# Side-chain swaps in a minibinder against a Bacillota nucleotidyltransferase domain

The surface covered by the binder is a largely helical face of a nucleotidyltransferase domain-containing protein from Bacillota, where a strip of aromatic side chains runs between acidic residues. The binder has 87 residues in four helices. All structures and binding effects here come from computed models of the complex, not from measurement.

Target sequence: MRTAKRPKQMNIEPQMGALVRYLQAQDDILAAYLYGSYGTPYQTALSDIDIALLFYREKKPDLRRLLSLEAGIAQICATDDLNVVVLNDADVILQHRVLETGRPLLEKELAAVSDFRERVFVVYGDFEPFYRAFCRDYDRALREAFVRDRPGQAER

Starting binder sequence: SEEERKRIIVAEFRRFFENLKERVERLILSKGRKGKRALVAILRALGAEEAIDEAIELLDENPEEVIRRFDEPLDRYGERGIEEIRS

Computed backbone of the complex, before any changes:
């Protein structure tokens, strides 16, 4: 039986300081959050560290920049089990989850972060009933697609 | 305005379900054990553990059929959701 993973979450304070200093030094990053993967079967269940980066609007990273940031974070956290997302480009479901349940690592300009948060929460509030209805129907249909439409059963 | 609010929500819904479709396709078509692990994890989360062995065999034999089973309901309920937002 596999035990719950605890060491990195329980020991993040030394890594947290170095991580925050690294992120603070990046001129393009407005805010950063540590968050958990909650809920959907479509996220990797094995990622232990989920980091969301909010960039200044005119400084969003290209792929090369993002890979460089990921490598730096992975080195500081001493893990390959890392997921980094660009919060600016995430859908509103993920944006809301990060802002609601995430731990702020840094927020360089509080007024700008507050404006982003307000926009996300307003849009999320309007979107969430439709999201919830979609997920209910999709999950049911997907389960049926695999349970009731299974390929031949001669081998089982 | 109400119409502008609906346009914003429709745009977010399209962004969400298009991103989901791409992520599912990329994940399921991953080489080696990643695609199979993803399929197992999804079926367990859906309470469909009884279908796991057959779904894994299907992924080996006809990965396009596995993708179709994810995409068809996604397209159907994605379009229905947009309809509900506009109504």
């Amino acid at each position: 039986m596999r035990t719950a993973k605890r060491p990195k979450q329980m020991n993040i304070e030394p890594q947290m300081g170095a991580l925050v200093r690294y992120l603070q030094a990046q001129d393009d990053i407005l805010a950063a959050y540590l968050y958990g993967s909650y809920g959907t079967p479509y996220q990797t269940a094995l990622s232990d560290i989920d980091i969301a980066l909010l960039f200044y609007r005119e400084k969003k990273p290209d792929l090369r920049r993002l890979l460089s940031l990921e490598a730096g974070i992975a080195q500081i956290c001493a893990t390959d089990d890392l997921n980094v997302v660009v919060l600016n480009d995430a859908d509103v479901i993920l944006q809301h989850r990060v802002l609601e349940t995430g731990r702020p690592l840094l927020e360089k300009e509080l007024a700008a972060v507050s404006d982003f948060r307000e926009r996300v929460f307003v849009v999320y509030g309007d979107f969430e009933p439709f999201y919830r209805a979609f997920c209910r129907d999709y999950d049911r249909a997907l389960r049926e697609a695999f349970v009731r439409d299974r390929p031949g059963q001669a081998e089982r | 305005s109400e119409e502008e609010r609906k346009r914003i929500i429709v745009a977010e819904f399209r962004r969400f379900f298009e991103n989901l479709k791409e992520r599912v396709e990329r994940l399921i078509l991953s080489k080696g054990r990643k695609g199979k692990r993803a399929l197992v994890a999804i079926l367990r989360a859906l309470g469909a553990e009884e279908a796991i062995d057959e779904a894994i065999e299907l992924l080996d034999e006809n990965p396009e059929e596995v993708i179709r089973r994810f995409d068809e309901p996604l397209d159907r309920y994605g379009e229905r959701g947009i309809e509900e937002i506009r109504s």

Initially, F13 and F16 of binder helix 1 rest on target F127 and F134, while helix 4 lies along target Y138 and A141. Binder helices 2, 3 and 4 converge on target F146. Each step makes swaps in the reference, meaning the best binder so far, and is compared with it.

## Helices 1 and 4 along the aromatic strip

Step 1, P73->L + Y77->F in helix 4, is predicted to be strongly deleterious. The leucine trades proline's contact with target Y138 for L142, and the phenylalanine leaves target F134 and D137 for Y138. The binder shifts, and its L39 and L43 lose target F146. The bulkier residue at 73 may prevent close seating of the helix, although neither swap is tested alone.

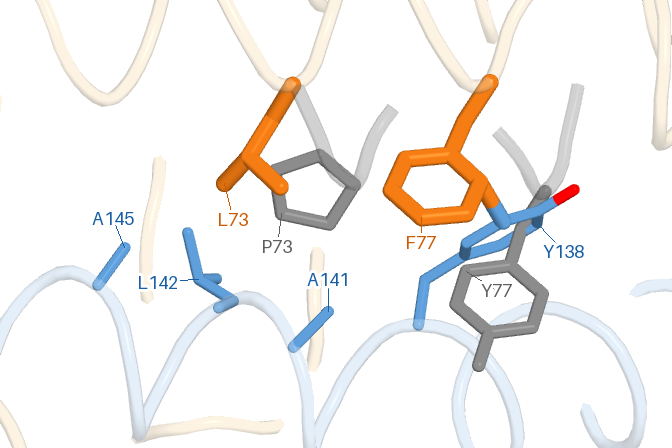
Y77->F and P73->L near target Y138, A141 and L142, with the old binder laid onto the new pose (old side chains gray, new orange, target blue). Here and below, any dashes link polar atoms that lie close in one sampled model; the text follows the consensus of the predictions, so the two can differ.

In step 2, E12->W + L20->G in helix 1 is predicted to impair binding. Tryptophan reaches target D91 and F127 but gives up glutamate's hydrogen bond to the backbone of target V92. Glycine loses leucine's contact with target F134 and generally destabilizes helices, so either swap could be costly.

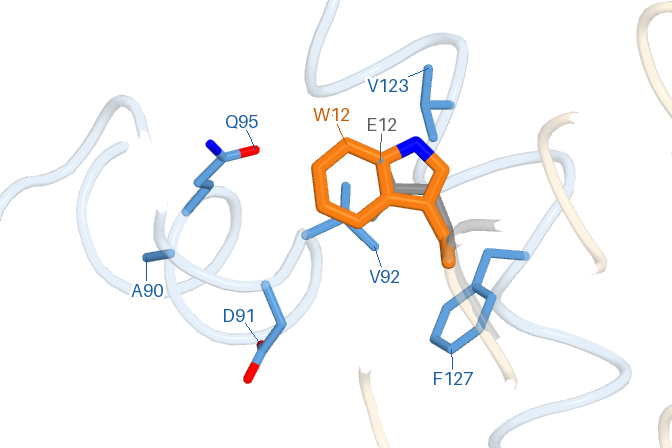
E12->W beside target D91, V92, V123 and F127.

With R15->N + Y77->K, step 3 leaves predicted binding essentially unchanged. In helix 1, asparagine only grazes target D89, where arginine rested. Lysine keeps tyrosine's contacts with target F134 and D137, though not A141, which suggests that an aliphatic stem can stand in for the ring. Neither swap is kept.

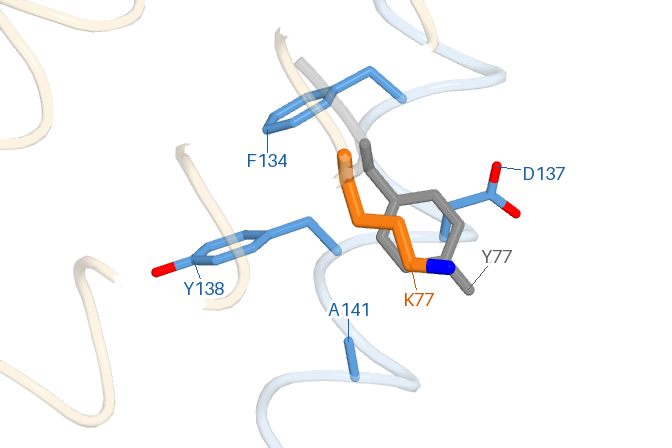
Y77->K with target F134, D137, Y138 and A141.

## The rim of the interface

Step 4, L29->R + R86->E, is predicted to be neutral. These positions, in helices 1 and 4, make no lasting contact with the target before or after, which probably explains why their charge matters little.

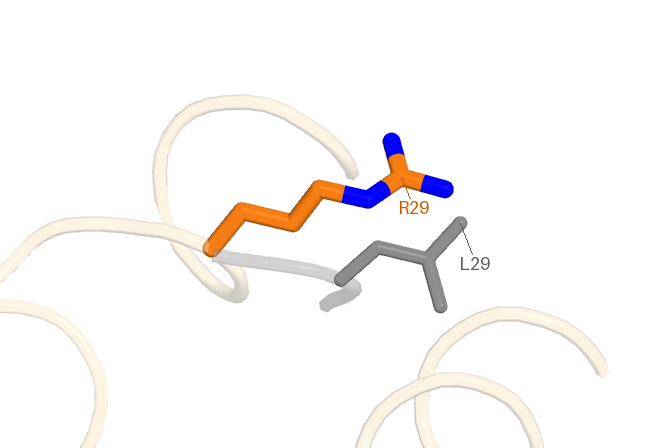
L29->R, with no target residue near enough to be drawn.

Predicted binding is also unchanged by step 5, R5->F + L27->I in helix 1. Phenylalanine replaces a salt bridge to target D126 with simple packing, isoleucine brushes target T44, and binder R23 reaches target Q43. The gains and the loss may offset each other.

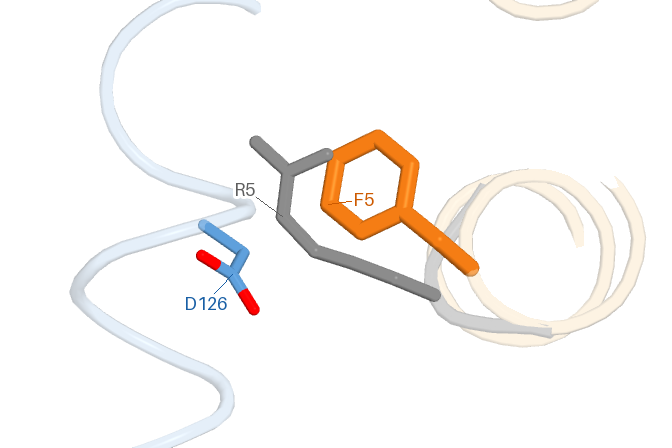
R5->F next to target D126.

Step 6 introduces I42->M + G81->N and is predicted to be neutral. Position 42, in helix 2, exchanges a marginal contact with target L142 for one with P41. In helix 4, asparagine adds a hydrogen bond to the backbone of target F130, but binder F13 and L20 lose target F134, perhaps cancelling any benefit. The starting design remains the reference.

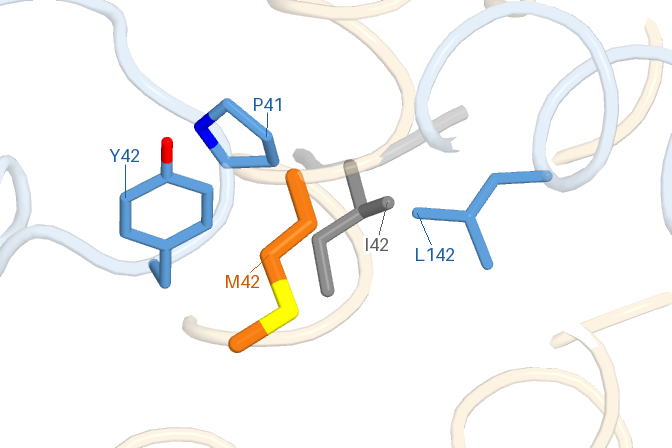
I42->M among target P41, Y42 and L142.

## The aromatic strip and its acidic borders

Step 7, R15->W + Y77->E, is predicted to improve binding. Where arginine only lay against target D89, tryptophan hydrogen-bonds to its backbone and rests on target D91. Glutamate retains target F134 and D137 despite sharing the latter's charge. Elsewhere, binder F13 gains target F130, binder F17 gains target F134, and binder R23 forms a salt bridge with target D91. The indole, with its broad face and hydrogen-bond donor, plausibly suits this edge, but its contribution is not isolated. Both swaps enter the reference.

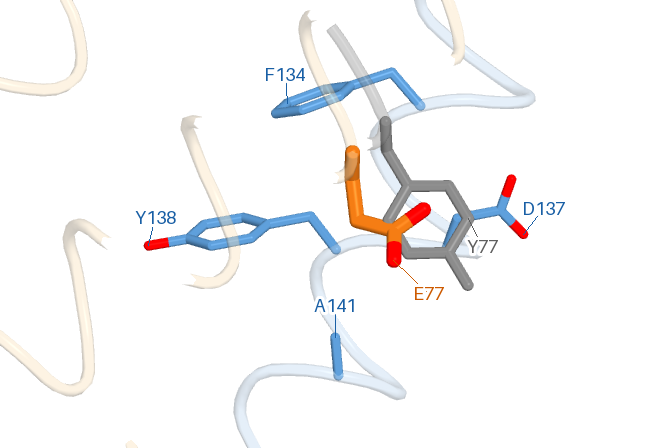
Y77->E with target F134, D137, Y138 and A141.

In step 8, L39->A + L74->N is strongly disfavored by the calculation. In the reference, L39 of helix 2 contacts target F146, and L74 of helix 4 contacts target Y138. The variant cannot be placed reliably, so its contacts are unknown. Shortening one leucine and making the other polar probably removes hydrophobic cover from these rings.

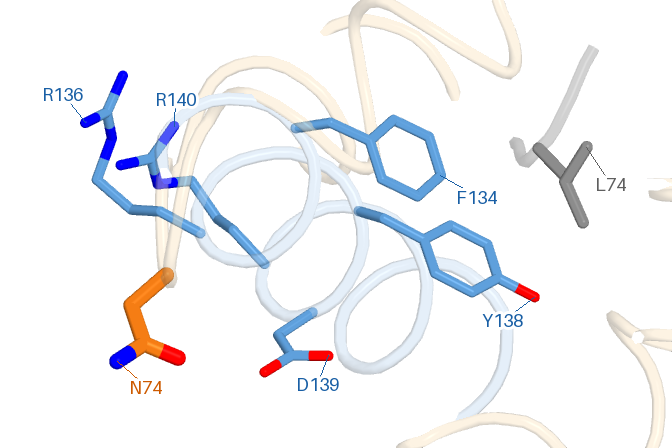
L74->N, with the variant laid onto the earlier pose, near target F134, Y138 and D139.

Step 9, I8->R + R69->E, is predicted to be beneficial. Position 8 in helix 1 has no persistent target contact in either design. In helix 4, glutamate keeps target F146, loses A145 and sits near the like-charged target D149, so the local contacts do not explain the gain. Farther away, binder L20, R23 and L27 gain target Y42, Q43 and L46, respectively, while binder K34 loses a salt bridge to target D48. Both swaps are carried forward.

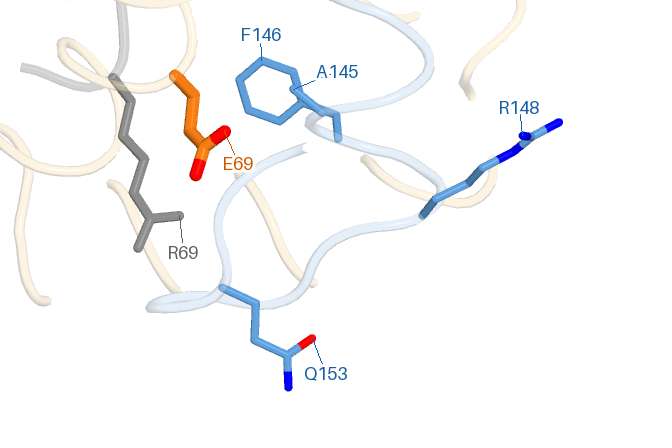
R69->E near target A145, F146 and R148.

Predicted binding is reduced in step 10 by I9->V + L20->I, both in helix 1. Valine retains target D126 and F130 and adds F127, whereas isoleucine loses leucine's contacts with target Y42 and F134. Position 20 is thus the likelier cause, as branching near the backbone changes where a side chain can reach.

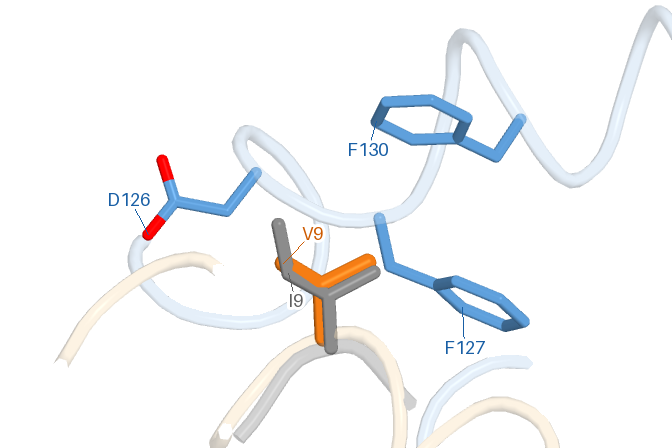
I9->V against target D126, F127 and F130.

Step 11, L20->F + L74->V, is predicted to impair binding severely. The original leucines touch target Y42 and F134 from helix 1 and target Y138 from helix 4, and no dependable arrangement emerges for the variant. Both replacements are hydrophobic, so shape appears to matter at one or both sites.

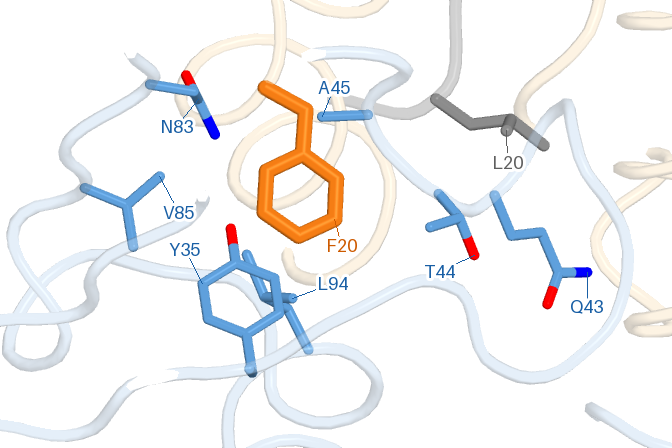
L20->F, with the variant laid onto the earlier pose, near target Y35, Q43, T44 and L94.

In step 12, N19->K + E77->V leaves predicted binding about the same. Lysine in helix 1 settles against target D91, which asparagine only skimmed. Valine removes the like-charge pairing with target D137 and adds contact with Y138. However, helix 1 loses target Y42, Q43 and L46, possibly offsetting these gains, and the reference stands.

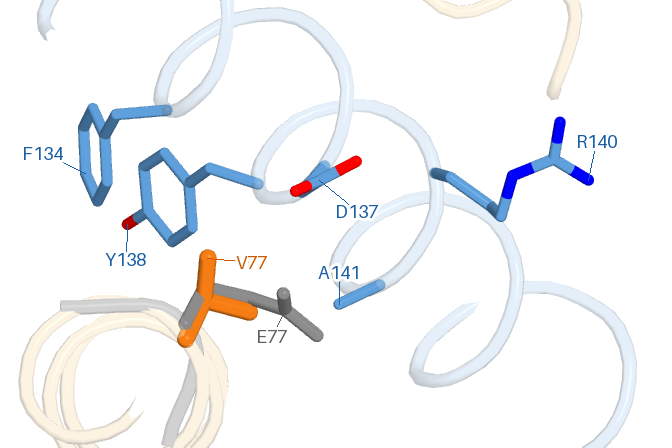
E77->V beside target F134, D137 and Y138.

Step 13, W15->K + A55->I, is heavily disfavored by the calculation. Lysine stays on target D91 but lacks tryptophan's hydrogen bond to the D89 backbone. Isoleucine in helix 3 touches target F146, as alanine did. The binder moves, its F16 losing target F127 and its L20 losing target Y42 and F134. Loss of the indole, crowding at position 55, or both could be responsible.

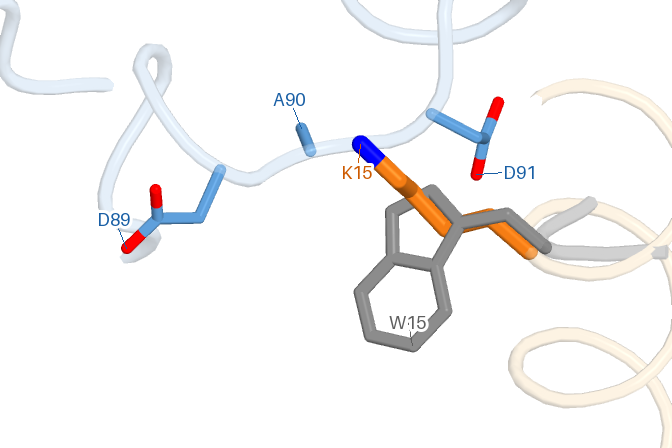
W15->K at target D89, A90 and D91.

## Helix 2 and the region around target F146

In step 14, V24->M + A45->I greatly reduces predicted binding. Alanine in helix 2 sits against target P41, whereas isoleucine only grazes target R97 in a displaced complex. Position 24 in helix 1 moves its faint contact from target Y42 to Y138, and that helix loses its packing on target Y42, Q43 and L46. The larger side chains may not fit the reference arrangement.

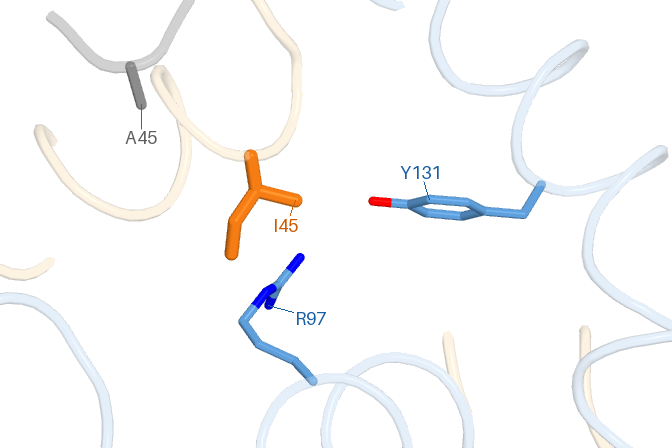
A45->I near target R97 and Y131, with the old binder laid onto the new pose.

Step 15, E54->Q + E69->P, is predicted to be highly deleterious. Binder E54 in helix 3 only brushes target R150, while binder E69 lies on target F146. The variant has no reliable placement. Proline lacks the backbone amide hydrogen and may distort helix 4, a likelier cause than the conservative glutamine.

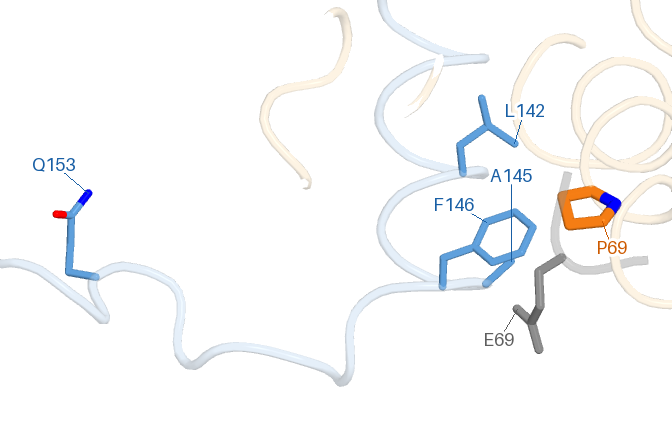
E69->P with target L142, A145 and F146.

In step 16, K34->A + E69->R is disfavored by the calculation. Alanine removes a salt bridge from helix 2 to target D81. The restored arginine keeps target F146, hydrogen-bonds to the backbone of target A145 and ends the like-charge pairing with D149. The lost salt bridge may outweigh these apparent gains, or glutamate may be preferable for reasons the contacts do not show, which would also fit step 9.

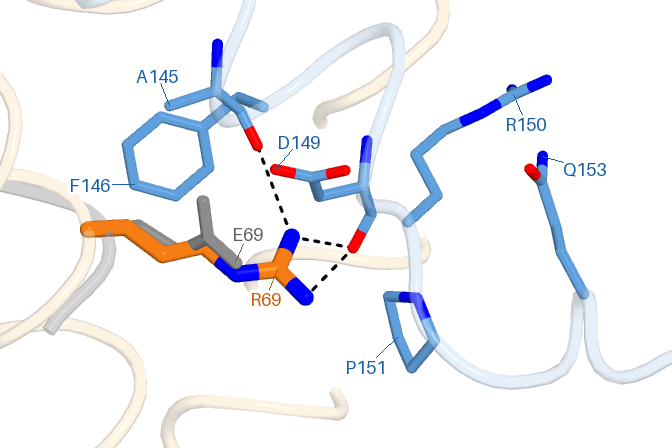
E69->R near target A145, F146 and D149.

Step 17, R44->E + P73->L, is predicted to impair binding sharply. Position 44 in helix 2, previously free of the target, now makes a backbone hydrogen bond to target R97 but brings its carboxylate near target D50. Leucine adds target L142 to proline's contacts with Y138 and A141. The binder is repositioned, and helix 1 loses target Y42 and Q43. The similar displacement in step 1 implicates the shared P73->L, without proving it responsible.

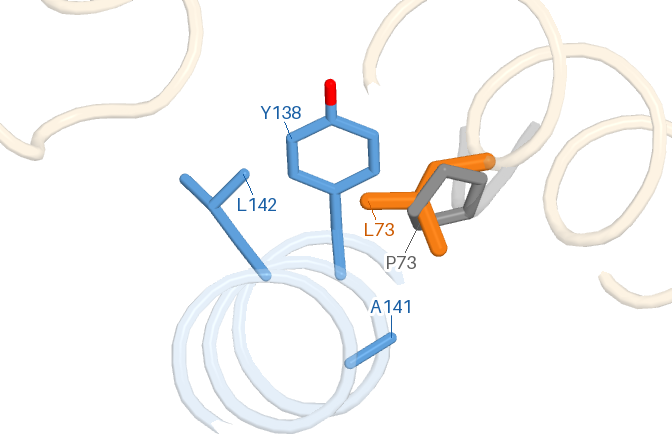
P73->L against target Y138, A141 and L142.

With F16->W + A45->G in step 18, predicted binding is greatly reduced. Tryptophan in helix 1 keeps phenylalanine's partners, target D91, I93, F127, Y131 and F134, and adds C135. Glycine loses target P41, and helix 1 again parts from target Y42, Q43 and L46. The larger ring may act as a wedge, or glycine may loosen helix 2.

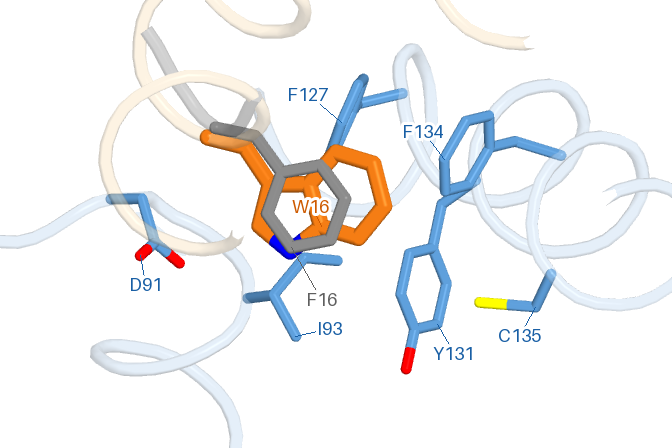
F16->W among target D91, I93, F127, Y131, F134 and C135.

## The interface as a whole

The best design is that of step 9, which carries I8->R + R15->W + R69->E + Y77->E. Its predicted binding is much improved over the start, and its interface is modelled with confidence.

Final binder sequence: SEEERKRRIVAEFRWFFENLKERVERLILSKGRKGKRALVAILRALGAEEAIDEAIELLDENPEEVIREFDEPLDREGERGIEEIRS

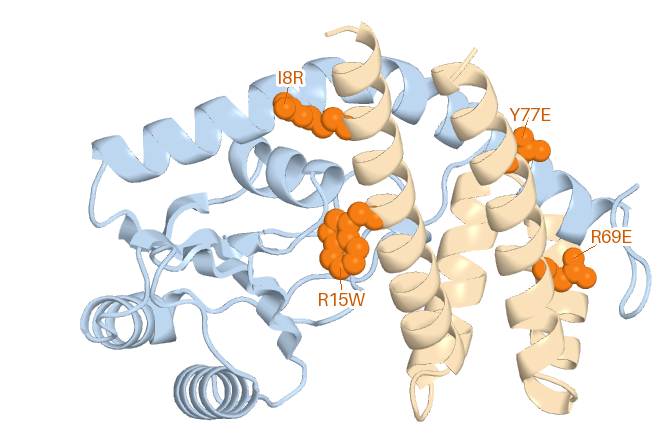
The whole final complex, with the target pale blue, the binder pale orange and side chains that differ from the start as orange spheres.

The predictions favor closely fitted hydrophobic cover along the target's aromatic strip. Binder F13, F16 and F17 together cover target F127, F130, Y131 and F134. Binder P73 and L74 meet target Y138, and binder L39, L43, A51, A55 and F70 surround target F146. Beside the strip, the favored design places leucine at 20 against target Y42 and alanine at 45 against target P41. At the acidic borders, it has tryptophan at 15 bonded to the backbone of target D89, with binder R23 and K34 paired with target D91 and D81.

Glutamate at binder positions 69 and 77 belongs to the favored combinations despite nearby target aspartates, and 77 appears to accept lysine or valine as well. Because all swaps come in pairs, preferences at single positions remain inferences. With that limit, the calculations disfavor designs that replace the leucines at 20, 39 or 74, enlarge positions 16, 55 or 73, change the size of position 45, or put proline at 69. They also argue against adding a local contact at the cost of shifting the binder or drawing helix 1 away from the target.